Designing a nanobody against an ABM domain protein

A proline, set just after a pair of arginines, marks a loop in the ABM domain-containing protein from Exophiala. That loop and a helical stretch form the site considered here. The binder was a nanobody, with binding loops CDR1, CDR2 and CDR3. All structures and effects on binding described here came from computational prediction, not from bench experiments.

Target sequence: MPIPVLVTVYPESDKVSRVEELVKWVTEEVRKNEPAVSDYRSYEGRGDEPEHTVFMIFFHIENEEELHKRKSLPHHQHIAKVTDEEQLMRRPLKYVVLNGLTQWSR

Starting nanobody: QVQLVESGGGLVQAGGSLRLSCAASGRPLSIYYMGWFRQAPGKERESVAAISWNGGITHYADSVKGRFTISRDNSKNTVYLQMNSLKPEDTAVYYCAALDSFGSFRAGWFDYWGQGTQVTVSS

Structure prediction before any mutation:
């Protein structure tokens, strides 16, 4: 069964637009090059202060092996390099594998 | 939880070499961005070197470039620091650290730390 994953991205307050560009770019790279990924959505989250801005990326992936293997893909290597070189993050990117708890819809 | 244990420290004369090892247990090292840091007495801990999950990206402090090499062997769950042309100012406790995220060279971002191994370089 595909596993749900949540990624949270913590841009520096003066780097939000640049990180948004990268989120959009990597979204397309994932669509093109990661067939193991499905139900991919990304969101900008805002807090009380502009320096609390986050991006949240939710997706399913076929299994944990695929989650580890994707780190070696060129677009993930590129993101890792750019975020470090341009000092884009105020905190390390966080990802968690989720377990379903509750669900309903209207 | 990953557990990290450093080894390979010791006393060496200036100009000599040492190879530090960092053995990981509890979790596969392949999921971590890894770093080496050092702390001399009375000084703040400073970054030395870092290496991405597959070794494709490495970083070095300016003070060690050309002399130190970070490497990893994920099949042995181990990270290495080859230290050549050692100087007395390299004397410090050396720490291995792991980060479950995308890479950064900042000590404050690393989640898991070893207990350290002493390196002493005599003049």
């Amino acid at each position: 069964m595909p596993i749900p994953v949540l990624v949270t991205v913590y841009p520096e307050s003066d780097k939000v637009s640049r990180v948004e560009e990268l989120v959009k770019w990597v979204t397309e790279e994932v669509r093109k090059n990661e067939p193991a990924v499905s139900d991919y959505r990304s969101y900008e989250g805002r807090g009380d202060e502009p320096e609390h801005t986050v991006f949240m990326i939710f997706f399913h992936i076929e299994n944990e092996e695929e989650l580890h293997k994707r780190k070696s893909l060129p677009h993930h290597q590129h993101i890792a390099k750019v975020t470090d070189e341009e000092q884009l993050m105020r905190r390390p990117l966080k990802y968690v594998v989720l377990n379903g708890l509750t669900q309903w819809s209207r | 939880q990953v557990q990290l244990v450093e080894s390979g420290g010791g006393l060496v004369q200036a100009g000599g070499s040492l190879r530090l090892s960092c053995a990981a247990s509890g979790r596969p090292l392949s999921i971590y961005y890894m770093g080496w840091f050092r702390q001399a007495p009375g000084k703040e801990r400073e970054s030395v070197a870092a290496i991405s999950w597959n070794g494709g990206i490495t970083h070095y402090a300016d003070s060690v470039k050309g002399r130190f090499t970070i490497s990893r062997d994920n099949s042995k769950n181990t990270v290495y620091l080859q230290m050549n042309s050692l100087k007395p100012e390299d004397t410090a406790v050396y720490y291995c650290a792991a980060l479950d995220s995308f890479g950064s060279f900042r000590a404050g971002w690393f989640d898991y730390w070893g207990q350290g191994t002493q390196v002493t370089v005599s003049s």

Numbering runs sequentially along each chain, without an antibody scheme. Every substitution was made in the incumbent, the best nanobody so far. The starting design had no reliable predicted placement on the target.

Trial 1 made S52G in CDR2 and S101N in CDR3, where neither serine had a defined contact. Predicted binding was weaker. The variant also lacked a reliable placement, leaving no structural explanation.

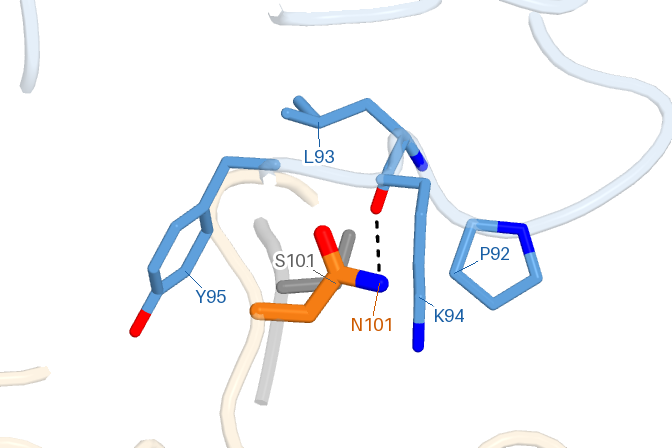
S101N near target Pro92 to Tyr95, with the old side chain gray, the new one orange and target residues blue. Only one of the repeated predictions is pictured each time, with dashes for its possible hydrogen bonds; the description keeps to bonds found in a majority of the models.

Trial 2 introduced S104G and F105L, at CDR3 positions likewise without established partners. Predicted binding was essentially unchanged, and the incumbent stayed. Both new residues only grazed target Asp84, apparently adding little.

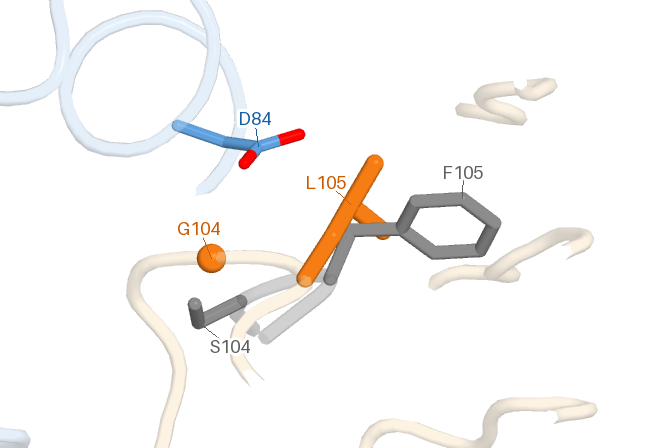
S104G and F105L with target Asp84.

Trial 3 combined I31Y in CDR1 with F102Y in CDR3, neither yet having known contacts. The calculation favored the pair, which became the incumbent. Tyr31 lay against target His68 and hydrogen-bonded through its backbone to Lys71. Tyr102 hydrogen-bonded to target His76 and nestled against it, Ile79, Ala80 and Leu93. A ring with a polar tip plausibly suited this mixed surface, although neither substitution was tested alone.

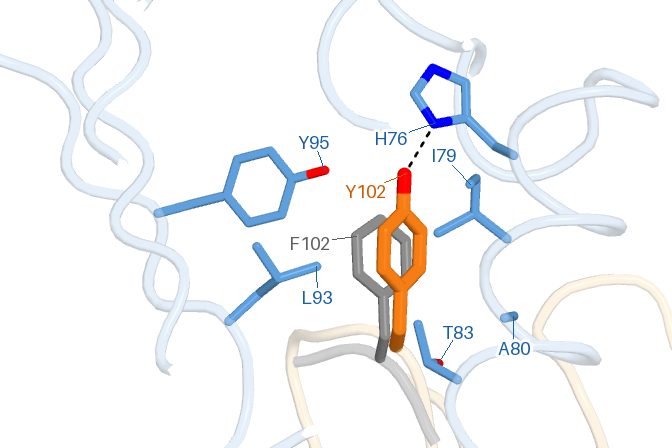
F102Y among target His76, Ile79, Ala80 and Leu93.

Trial 4 tried Y31I, S52D and L99I. Tyr31 had engaged target His68 and Lys71, Ser52 had brushed Gln77, and CDR3's Leu99 had rested on Pro92. The predicted effect was negative. Both isoleucines kept their predecessors' partners, while Asp52 made no lasting contact. A poorer fit or an unpaired charge might have been responsible, but the contacts did not settle it.

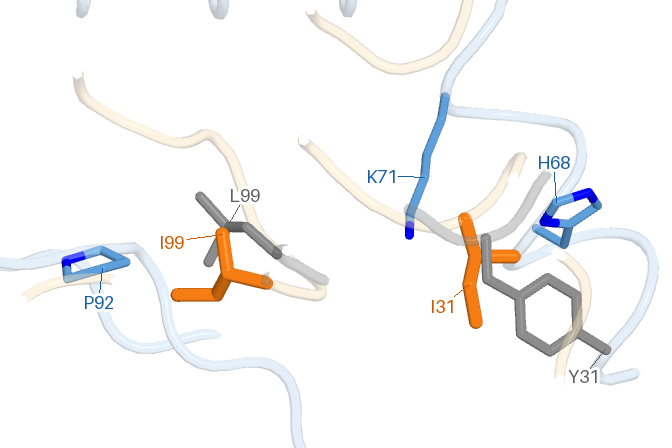
Y31I and L99I with target His68, Lys71 and Pro92.

Trial 5 made W53E, D100W and W109L. Trp53 in CDR2 had leaned on target Lys71, and in CDR3 Asp100 had formed a salt bridge with that lysine while Trp109 covered Met89, Arg91 and Pro92. Predicted binding was far weaker. No dependable pose remained, probably because two broad rings and a charge pair were removed together.

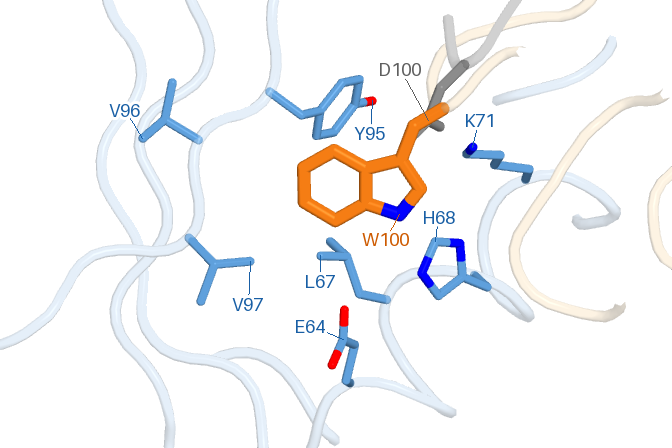
D100W near target His68, Lys71 and Tyr95.

In trial 6, I57V shortened a CDR2 residue lying against target Gln77, and G103L enlarged a CDR3 glycine that skimmed Ala80 and Asp84. The calculation strongly disfavored the pair. The binder could no longer be placed reliably. Glycine permits close approach and unusual backbone angles, either of which leucine may have prevented.

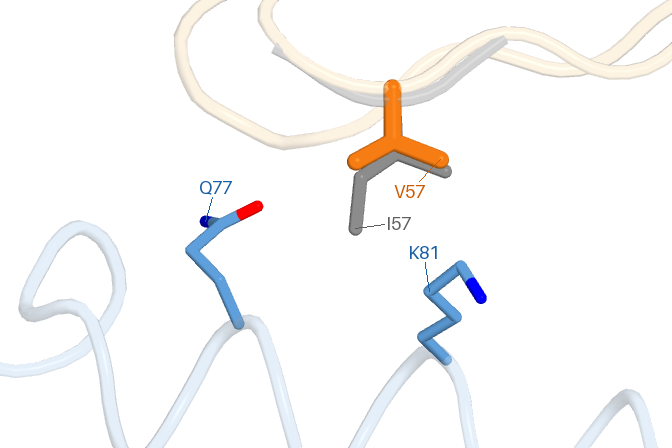
I57V, overlaid on the earlier pose, with target Gln77 and Lys81.

Trial 7 paired L99K with G103S, replacing the leucine on target Pro92 and the glycine near Ala80 and Asp84. The predicted effect was strongly negative. With the pose uncertain, one could only infer that a charge suited the nonpolar proline poorly, or that even serine was too much at position 103.

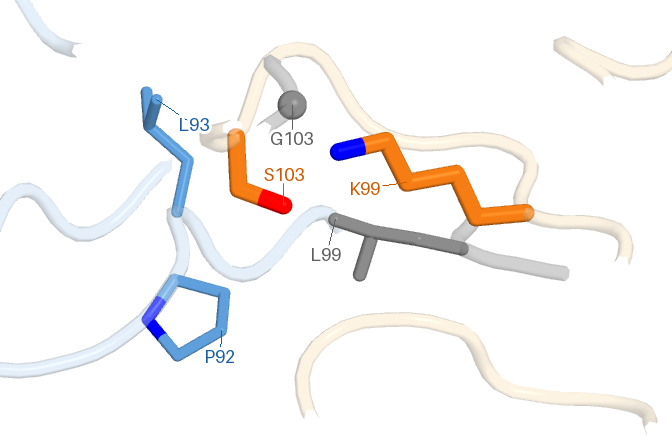
L99K and G103S with target Pro92 and Leu93.

Trial 8 brought together N54G, L99I and Y102F. Asn54 in CDR2 had touched target Ser72, Leu99 had met Pro92, and Tyr102 had hydrogen-bonded to His76. Predicted binding weakened. No trustworthy pose emerged. Phenylalanine lacks tyrosine's hydroxyl, but lost packing at either other position could equally have mattered.

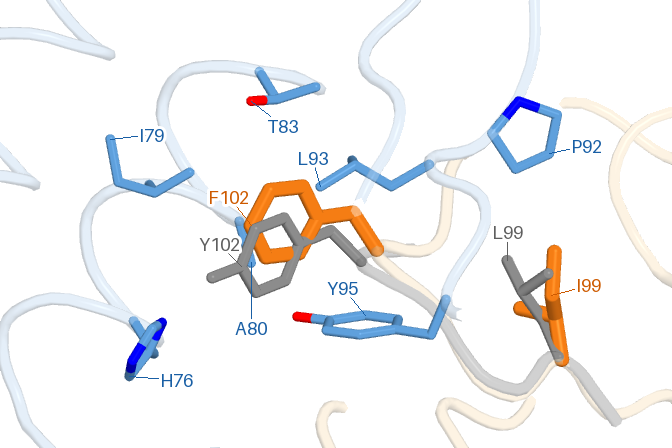
L99I and Y102F with target His76, Ile79, Pro92 and Leu93.

Trial 9 used W53S, N54L and Y102F, altering the residues against target Lys71, Ser72 and His76, respectively. This set was heavily disfavored by the calculation. Its placement was unresolved. Serine could hardly have replaced tryptophan's broad contact with the lysine, though the blame could not be apportioned.

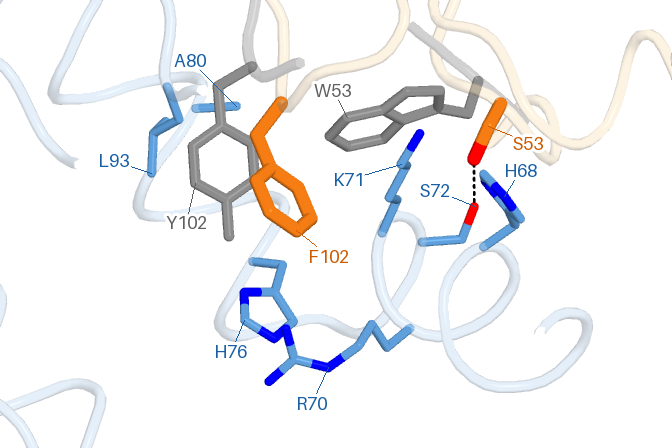
W53S and Y102F near target Lys71, Ser72, His76 and Ala80.

Trial 10 applied L99P and Y102E to the leucine on target Pro92 and the ring among His76, Ile79, Ala80 and Leu93. Much weaker binding was predicted. The complex lost its defined arrangement. Proline may have distorted CDR3, and glutamate would have brought charge to a largely nonpolar patch.

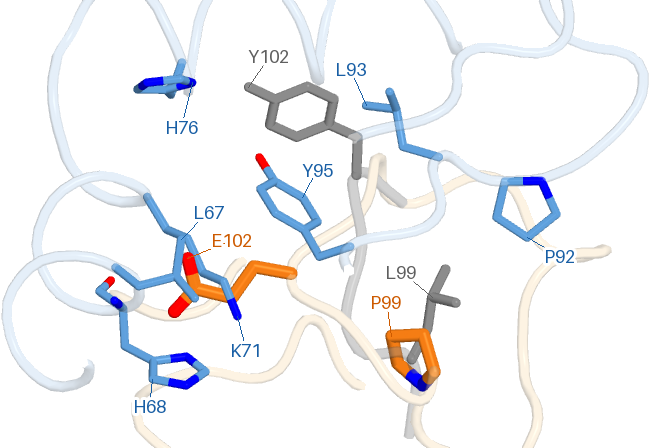
L99P and Y102E, overlaid on the earlier pose, with target His76, Pro92 and Leu93.

Trial 11 made I57D and W109Y, where isoleucine had contacted target Gln77 and tryptophan had spanned Met89, Arg91 and Pro92. The calculation disfavored them. The pose was again unreliable, perhaps because both replacements offered less nonpolar surface.

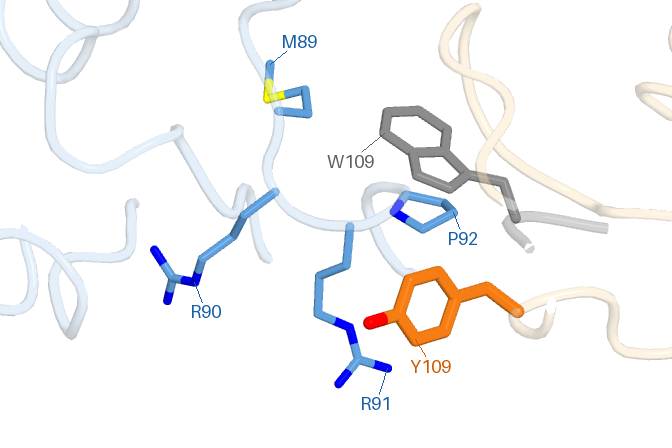
W109Y beside target Met89 to Pro92.

Trial 12 joined Y102L to S104H. Tyr102 had occupied the patch beside target His76, and Ser104 had hydrogen-bonded to Asp84. Predicted binding became much weaker. No convincing placement was found. Leucine may have filled the patch less well than a ring, or histidine may have crowded the aspartate.

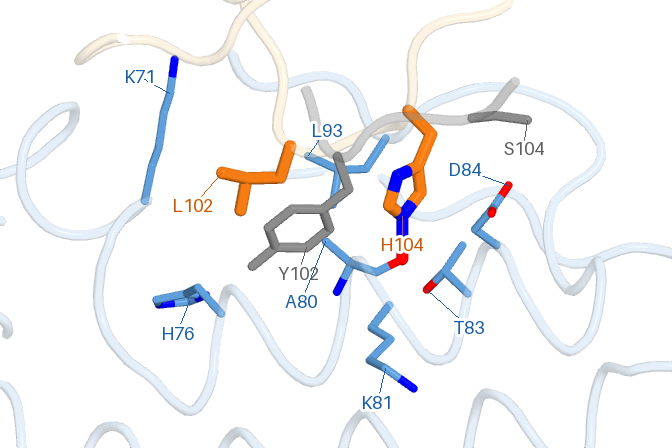
Y102L and S104H with target His76, Ala80, Asp84 and Leu93.

Trial 13 tested Y31F and L99Q, at the residues resting on target His68 and Pro92. The effect on predicted binding was sharply negative. The pose became uncertain. Since Phe31 kept a ring, the polar glutamine was a reasonable but unproven suspect.

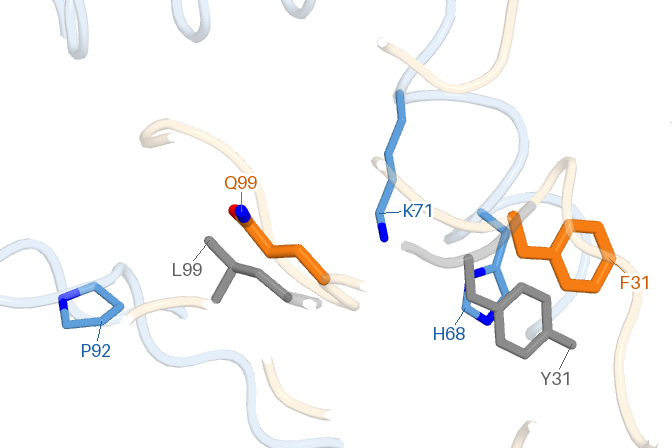
Y31F and L99Q with target His68, Lys71 and Pro92.

Trial 14 introduced N54Y and G108N. Asn54 had lain against target Ser72, while Gly108 in CDR3 had no persistent partner. Predicted binding was stronger, and this design became the incumbent. Tyr54 reached both Lys71 and Ser72, Asn108 stayed free of the target, and binder Asp100 gained packing and a hydrogen bond with target Tyr95. The larger ring may have helped by covering the lysine's hydrocarbon stem, though Asn108 could have shaped CDR3.

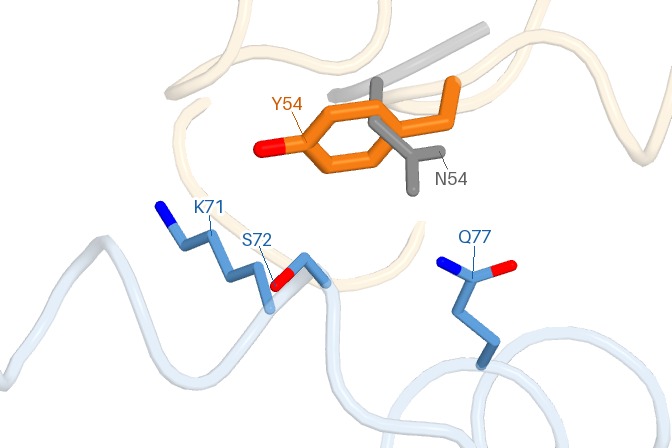
N54Y with target Lys71, Ser72 and Gln77.

Trial 15 made Y31L, Y54G and Y102F, replacing tyrosines at target His68, at Lys71 and Ser72, and at His76. The calculation strongly disfavored the result. Leu31 kept the earlier contacts, Gly54 had no steady ones, and Phe102 stayed against Ile79, Ala80 and Leu93 without the His76 hydrogen bond. Those uncompensated losses probably contributed.

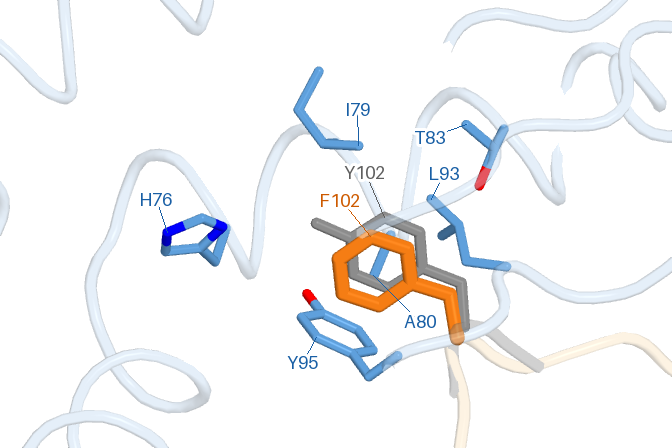
Y102F among target His76, Ile79, Ala80 and Leu93.

Trial 16 combined S30G with D100N. Ser30 in CDR1 had grazed target Lys71, while Asp100 had paired with its charge and engaged Tyr95. Weaker binding was predicted. Gly30 still grazed the lysine, but Asn100 offered it only a hydrogen bond and lost Tyr95, suggesting that the charge was useful in this arrangement.

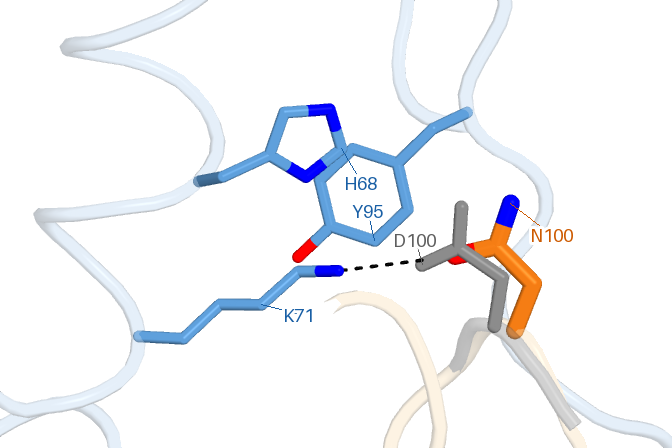
D100N with target His68, Lys71 and Tyr95.

Trial 17 made Y102F and G103Q, changing the hydrogen-bond partner of target His76 and the glycine skimming Asp84. Predicted binding was far weaker. No reliable pose survived. As with leucine and serine, a side chain at position 103 may have been hard to accommodate, although it never changed alone.

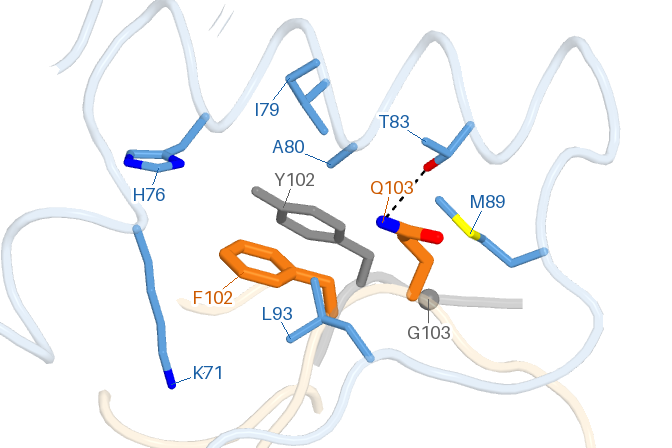
Y102F and G103Q near target His76, Ile79, Ala80 and Thr83.

Trial 18 introduced Y31W and D111E. Tyr31 had contacted target His68 and Lys71, whereas Asp111 in CDR3 had no stable partner. The predicted effect was positive, and both substitutions entered the incumbent. Trp31 kept the same contacts and Glu111 made no lasting ones. The wider ring may have covered His68 better, but the contacts alone did not explain the gain.

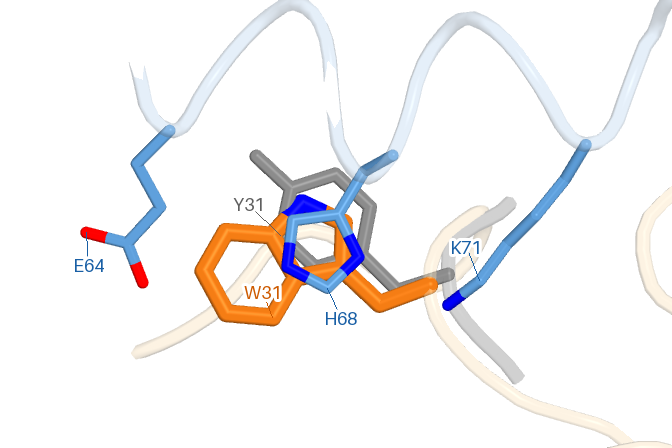
Y31W with target Glu64, His68 and Lys71.

Trial 19 made Y33F, S101G and Y102F. Tyr33 in CDR1 had brushed target Ala80, Ser101 had hydrogen-bonded to the Leu93 backbone, and Tyr102 had bonded to His76 beside Ile79, Ala80 and Leu93. The calculation favored this set, making it the incumbent. Phe33 still brushed Ala80, and Gly101 lightly touched Leu93 and Lys94. Phe102 sat against Ala80, Leu93 and Tyr95, forming a backbone-to-backbone hydrogen bond with Leu93.

Elsewhere, binder Gly103 gained a similar bond with target Asp84, Trp109 reached Arg90, and Glu111 formed a salt bridge with Lys94. Binder Leu99 left Pro92, and Asp100 lost its salt bridge and hydrogen bond. Gly101 perhaps let CDR3 resettle, which would explain why Y102F, previously seen only in disfavored combinations, was acceptable here.

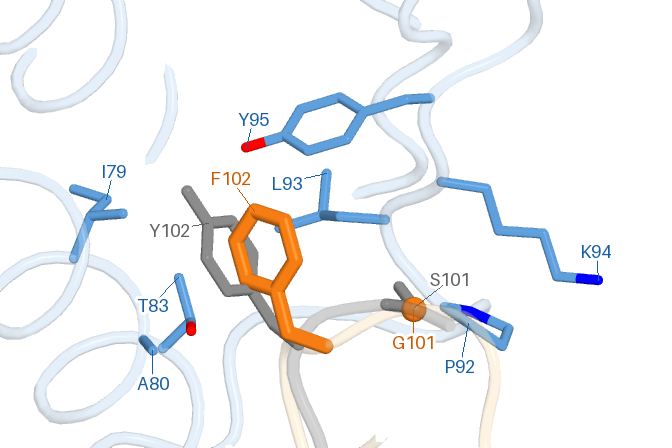
S101G and Y102F with target Ala80, Leu93, Lys94 and Tyr95.

This design was the best overall, with a confidently modelled interface and far stronger predicted binding than the start. It carried I31W, Y33F, N54Y, S101G, G108N and D111E, with position 102 back at phenylalanine.

Final nanobody: QVQLVESGGGLVQAGGSLRLSCAASGRPLSWYFMGWFRQAPGKERESVAAISWYGGITHYADSVKGRFTISRDNSKNTVYLQMNSLKPEDTAVYYCAALDGFGSFRANWFEYWGQGTQVTVSS

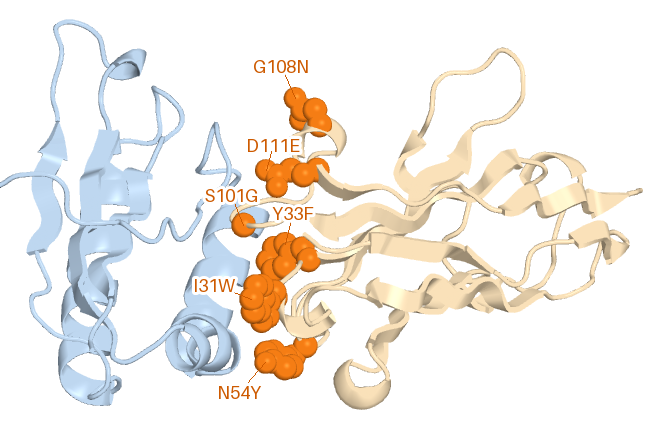
The final complex, with the target pale blue, the binder pale orange and side chains differing from the start as orange spheres.

For this target, the predictions favored aromatic side chains across the site: binder Trp31 on target His68, Trp53 and Tyr54 on Lys71, Phe102 against Ala80, Leu93 and Tyr95, and Trp109 along Met89 to Pro92. Binder Ile57 added packing on target Ala80 and Lys81, and Phe105 on Asp84. Polar partners completed the modelled interface, with binder His59 bonding to target Asp84, Ser104 to Gln87, Arg106 to Glu12 and the Met89 backbone, and Glu111 to Lys94.

The calculations also favored glycine at binder positions 101 and 103, where CDR3 approached the target's backbone. They disfavored combinations that shrank the rings at 53, 54 or 109, put a nonaromatic residue at 102, added a side chain at 103, or replaced Leu99 or Asp100. Because substitutions always came in groups, each preference remained an inference tied to its neighbors.